The target is a DUF7793 domain-containing protein from Arthrobacter: MVDSAVPIPDETATAADDCVSEPRESHAEVYQDDGHVTIVLPAGEVITGGIAAQAAKEFEGLAGTGFSPLLLELTGVESLTRTARKIFGAARNASAVAVVGSSQVDRVIANFLLGGDLPPCPTRYFSSKSDALNWLRGKAR

The starting design is a 64-residue minibinder: SEKELIKFLKKAITKKDKKKNAELIIEKLKGFKKDIKVFENIIENEDDEDKKDFLKSVLKVLLQ

The predicted pose of the binder on its target:
Amino acid sequence: MVDSAVPIPDETATAADDCVSEPRESHAEVYQDDGHVTIVLPAGEVITGGIAAQAAKEFEGLAGTGFSPLLLELTGVESLTRTARKIFGAARNASAVAVVGSSQVDRVIANFLLGGDLPPCPTRYFSSKSDALNWLRGKAR
Amino acid sequence: SEKELIKFLKKAITKKDKKKNAELIIEKLKGFKKDIKVFENIIENEDDEDKKDFLKSVLKVLLQ
Repeated sequence: MVDSAVPIPDETATAADDCVSEPRESHAEVYQDDGHVTIVLPAGEVITGGIAAQAAKEFEGLAGTGFSPLLLELTGVESLTRTARKIFGAARNASAVAVVGSSQVDRVIANFLLGGDLPPCPTRYFSSKSDALNWLRGKAR
Repeated sequence: SEKELIKFLKKAITKKDKKKNAELIIEKLKGFKKDIKVFENIIENEDDEDKKDFLKSVLKVLLQ
């Protein structure tokens, strides 16, 4: 009795493709803001290569063939793997990257990220989202 | 003493929780240049490259 074999009209229960816990996979939120793309990494989670790849793919889709400033919010994440760091460092469509956290531990995780290979663009850590946005506006010109 | 510091640091770096490890180390070492050098030596002797990279990131906070 497989759910896809049970032809349930799931349009009203789309979140329940049933059967399963798969929809609970962690992922980054990636969206176009005014003048930059924002990536919000999932708080409380280890940022794996899979999460980083998903975020990088969505960023690339939003930046298109050009360059976009990037706001990367890592506040509250548990840690970042070396694979995730490598994937973020391979990004090529960022004109500037502002990394945002709120605590000294968030700064440690940001230092880990920034200690790998970096995109060929200005990259800087901020403890305030508004400072990060101001800096991005200055670099995105 | 340096002996007790090394014991503390080795205990802190073996904990699973990377965030707690970082917090304990930063709290213990901030402002103490000699103690930070002991930490640097422990980092250089660490065999686990993932742990080593993370501890270097902690060190950067201490050196700022």

The target site combines loop residues (Val46, Gly76 to Ser79, Ser103) with helical ones (Arg82, Arg85, Gln104 to Ile109, Asn111, Phe112). All structures and binding changes here come from computation, not measurement.

Is the target predicted to be bound less tightly after Lys19Arg, in the second helix of a starting design that cannot be reliably placed on it? No, the prediction is far tighter binding, and this becomes the working design. Arg19 rests against target Gly76, Glu78 and Val105, hydrogen-bonds to the Val77 backbone and forms a salt bridge with Asp106, while its own backbone bonds to Glu78. Arginine's broad guanidinium group probably links loop and helix as lysine's single amine cannot.

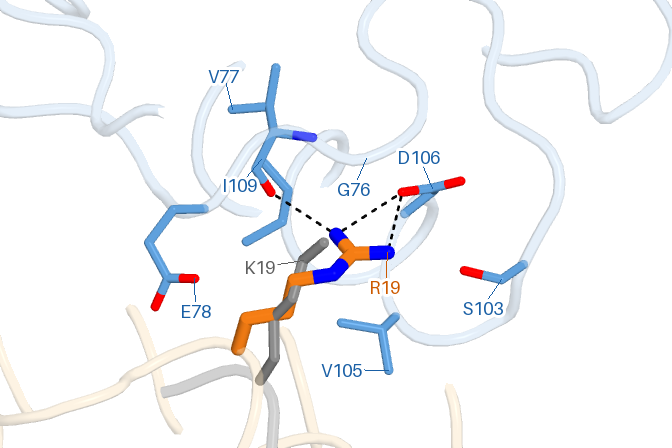
Lys19Arg near target Val77, Glu78 and Asp106, with the old side chain gray, the new one orange and target residues blue. In every panel, a dashed line is a polar contact in that particular model; the text counts only contacts that most of the models share.

Is Lys18Phe/Arg19Tyr/Gln64Glu expected to be a better binder than the working design? Besides Arg19, it replaces Lys18, which touches target Ser79, and Gln64, which hydrogen-bonds to target Arg107. No, it is predicted to be poorer. Tyr19 contacts target Glu78 and Ser79, Phe18 finds no lasting partner, and Glu64 pairs with target Arg107. Losing the arginine's network may outweigh the gains, though no substitution is isolated.

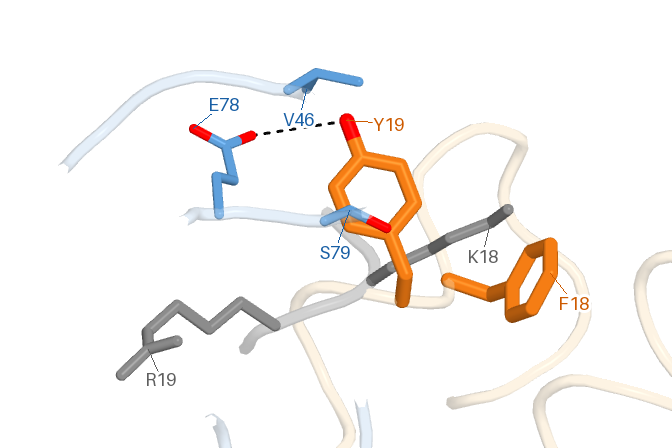
Arg19Tyr and Lys18Phe near target Val46, Glu78 and Ser79, with the old binder laid onto the new pose.

Which is predicted to bind more strongly, the working design or Arg19Thr, which changes only the residue linking target Val77 and Asp106? The working design is, by a wide computed margin. The variant has no reliable placement, and threonine is probably too short to span those partners.

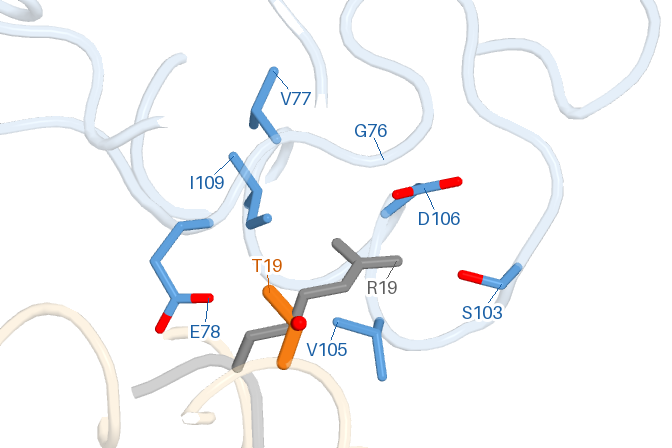
Arg19Thr near target Val77, Glu78 and Asp106.

Will Ala22Ile/Val61Leu/Gln64Asn loosen the modelled binding? Beforehand, Ala22 touches target Val108, Val61 lies against target Gln104, Arg107 and Val108, and Gln64 bonds to Arg107. Yes, looser binding is expected. Ile22 adds target Val105 and Ile109, and Leu61 keeps the same partners, but Asn64 only grazes Arg107 and binder Phe54 loses Val108. Crowding or the shorter amide could be responsible.

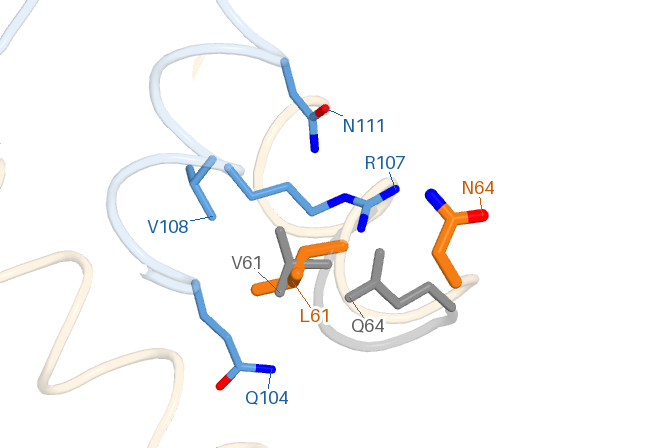
Val61Leu and Gln64Asn near target Gln104, Arg107 and Val108.

Is Lys60Gln, at a fourth-helix position touching target Asn111, expected to make a better binder? No, the two are predicted to be on par, so Lys60 stays. Gln60 adds a hydrogen bond to Asn111, which may do little more than replace bonds to water.

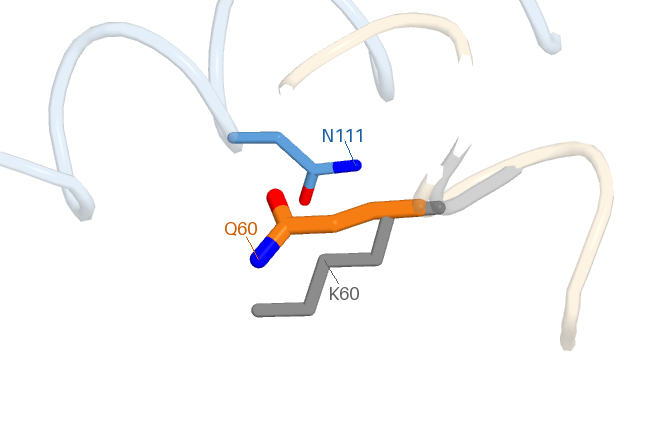
Lys60Gln beside target Asn111.

How does Lys18Asn, in the binder loop resting on target Ser79, rank against the working design? The working design is modelled as far stronger. Asn18 still touches Ser79 and gains a backbone hydrogen bond to target Glu78, so the contacts do not explain the drop. Losing a positive charge near Glu78 may matter.

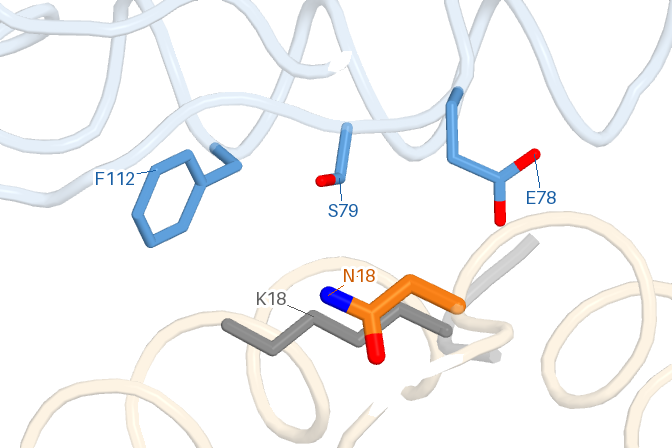
Lys18Asn near target Glu78 and Ser79.

Is the target expected to be held less tightly after Ala22Met, where alanine meets target Val108? Yes, according to the prediction. Met22 touches target Val105 instead, while binder Lys18 loses target Ser79 and binder Asp53 loses target Phe112. Together with the isoleucine round, this suggests little room for bulk here.

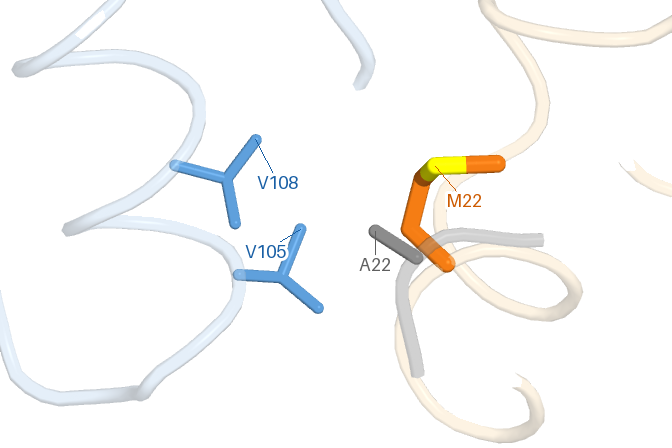
Ala22Met near target Val105 and Val108.

Is Glu23Asp/Phe54Tyr/Val61Ala a predicted improvement? Glu23 touches target Val105, Phe54 sits on target Val108, Ile109 and Phe112, and Val61 covers target Gln104, Arg107 and Val108. No, it is computed to be a far poorer binder, with no dependable placement. A hydroxyl on the hydrophobic patch or the packing lost with alanine might each hurt.

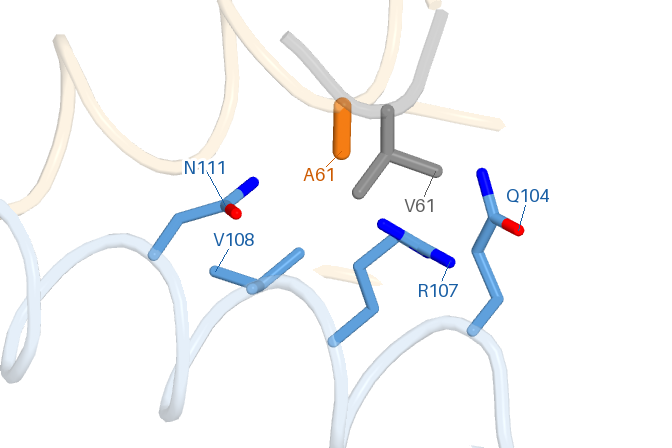
Val61Ala near target Gln104, Arg107 and Val108.

Which is expected to bind more strongly, Thr14Ala/Asp17Pro/Lys60Gln or the working design? Thr14 has no lasting target contact, Asp17 lies near the likewise negative target Glu78, and Lys60 touches target Asn111. The variant is predicted to be far stronger and becomes the working design. Ala14 remains without a partner, Pro17 grazes target Ser79, and Gln60 bonds to Asn111. Binder Lys18 shifts to target Val46, and Arg19 now bonds backbone to backbone with Glu78. Since Lys60Gln alone changed little, relieved repulsion and a stiffer loop are plausible causes, though neither loop substitution is tested alone.

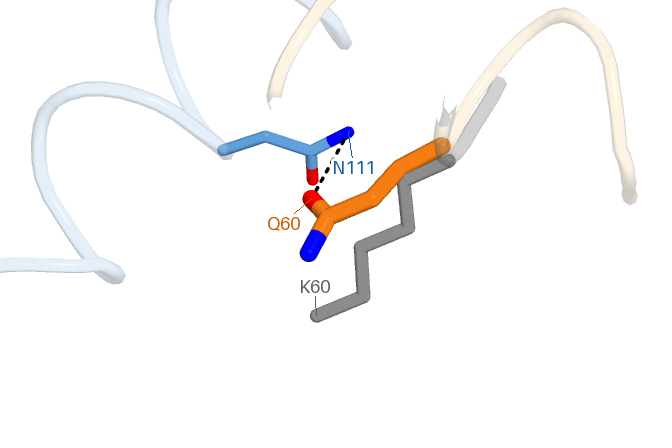
Lys60Gln beside target Asn111.

Will the computed binding weaken after Phe54Met, which replaces the ring lying on target Val108, Ile109 and Phe112? Yes, the predicted loss is large. Met54 retains only Phe112, and binder Ala22 also loses Val108. A flexible chain apparently cannot cover this patch as the broad ring does.

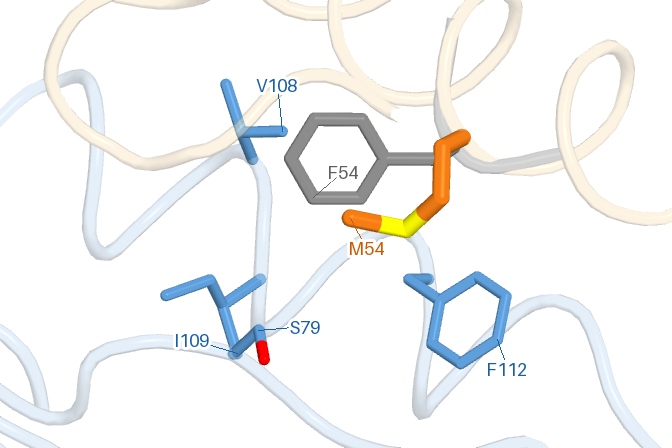
Phe54Met near target Val108, Ile109 and Phe112.

Is Lys18Leu/Arg19Lys/Gln60Lys modelled as the better binder? Lys18 currently touches target Val46, Arg19 links target Val77, Glu78, Ser103 and Asp106, and Gln60 bonds to target Asn111. No, it is expected to be much poorer. Leu18 only brushes Glu78, and Lys60 makes no hydrogen bond. Lys19 forms a salt bridge with Glu78 but lacks the arginine's network, again suggesting that charge alone is insufficient, though the other substitutions may contribute.

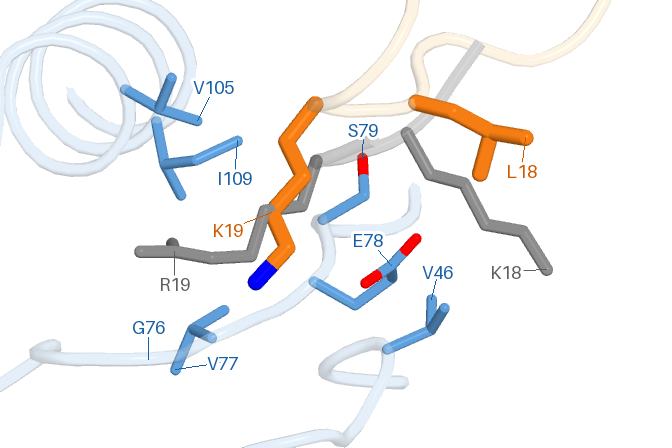
Arg19Lys and Lys18Leu near target Val46, Glu78 and Val105.

How does Lys18Arg/Glu23Asp/Asp50Leu rank, given that the old residues meet target Val46, Val105 and, through a salt bridge, Arg82, respectively? Its predicted binding is equivalent, and the working design stays. Arg18 keeps Val46 and adds target Glu78, Asp23 keeps Val105, and Leu50 lies against target Arg82, Arg85 and Phe112. The first two substitutions preserve charge, and leucine's packing may offset the lost salt bridge.

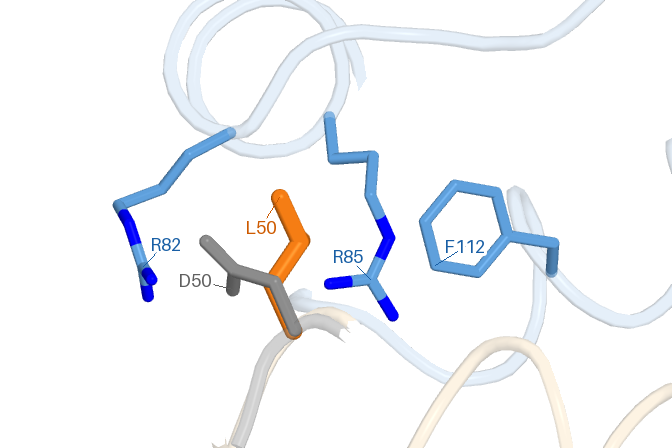
Asp50Leu near target Arg82, Arg85 and Phe112.

Is the target predicted to be bound less tightly after Glu23Ser, where glutamate leans on target Val105? No, about equally tightly in the model, and Glu23 is retained. Ser23 scarcely reaches Val105, so this contact probably contributes little.

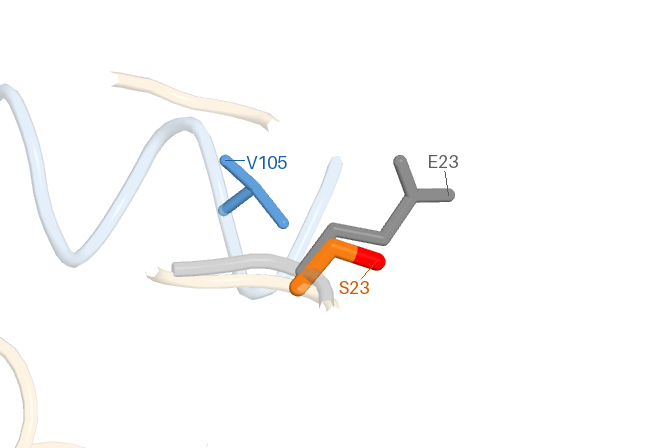
Glu23Ser beside target Val105.

Is Arg19Leu/Phe54Asp/Val61Ile expected to make a better binder? It alters the link to target Val77 and Asp106, the ring on target Val108, Ile109 and Phe112, and the valine beside target Gln104 and Arg107. No, it is predicted to be far poorer and cannot be placed with confidence. Leucine's side chain cannot hydrogen-bond and aspartate brings charge to a hydrophobic patch, so either could account for the loss.

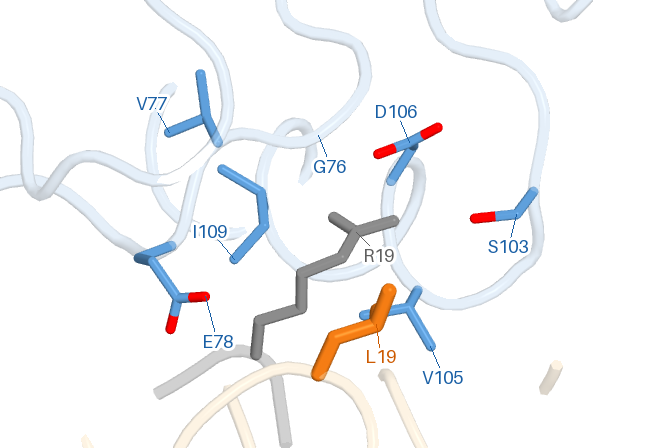
Arg19Leu near target Val77, Glu78 and Asp106, with the variant laid onto the earlier design's pose.

Which is modelled as stronger, Ser57Gly or the working design, whose serine touches target Val108 and hydrogen-bonds to target Asn111 and the Phe112 backbone? Neither, as their computed binding is about equal, and Ser57 stays. Gly57 keeps only its backbone bond to Asn111, but binder Asp50 and Asp53 gain contacts with target Arg85, perhaps compensating.

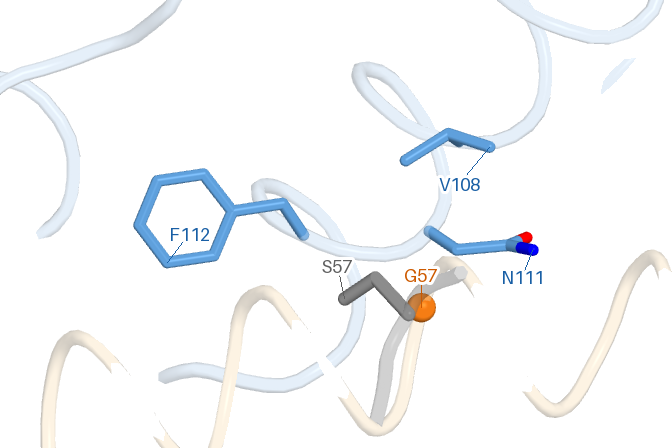
Ser57Gly near target Val108, Asn111 and Phe112.

Will the modelled binding loosen after Ser57Val, which replaces that same serine against target Val108, Asn111 and Phe112? Yes, it is predicted to loosen greatly. Val57 touches the same residues without hydrogen bonds, and binder Ala22, Asp50 and Asp53 lose packing contacts. Because glycine is tolerated, the likely problem is a branched side chain wedging the surfaces apart.

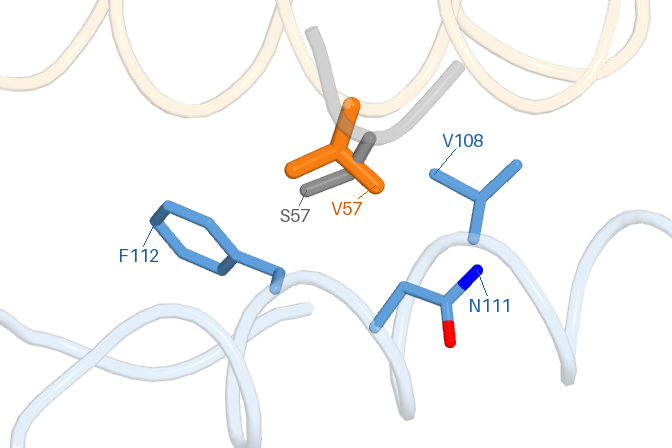
Ser57Val near target Val108, Asn111 and Phe112.

The best design overall carries Thr14Ala/Asp17Pro/Lys19Arg/Lys60Gln, has a confidently modelled interface and is predicted to bind far better than the start: SEKELIKFLKKAIAKKPKRKNAELIIEKLKGFKKDIKVFENIIENEDDEDKKDFLKSVLQVLLQ

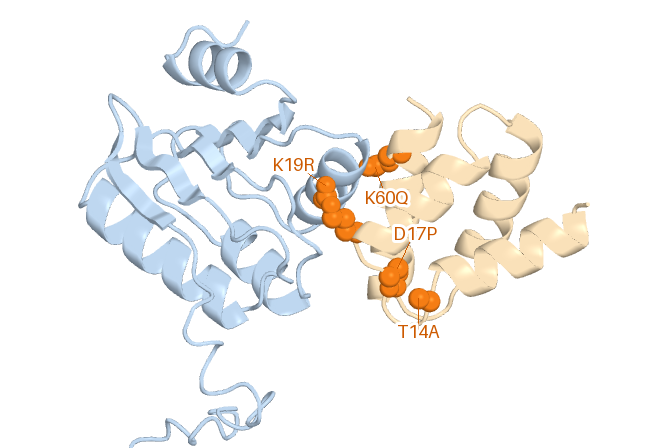
The whole final complex, with the target pale blue, the binder pale orange and side chains that differ from the start as orange spheres.

For this target, the predictions favor two anchors on the binder: arginine at 19, tying the target's Gly76 to Glu78 loop to Ser103 and Asp106, and phenylalanine at 54, covering target Val108, Ile109 and Phe112. They also favor small side chains at binder positions 22 and 57 and, less certainly, a positive residue at 18 and no negative charge at 17, near target Glu78. Binder Val61 and Gln64 meet target Arg107, but their individual worth is untested, while positions 23, 50 and 60 appear more forgiving. The changes to avoid are replacing either anchor, even with a similar residue, and adding bulk where the binder's helices lie close against target Val108.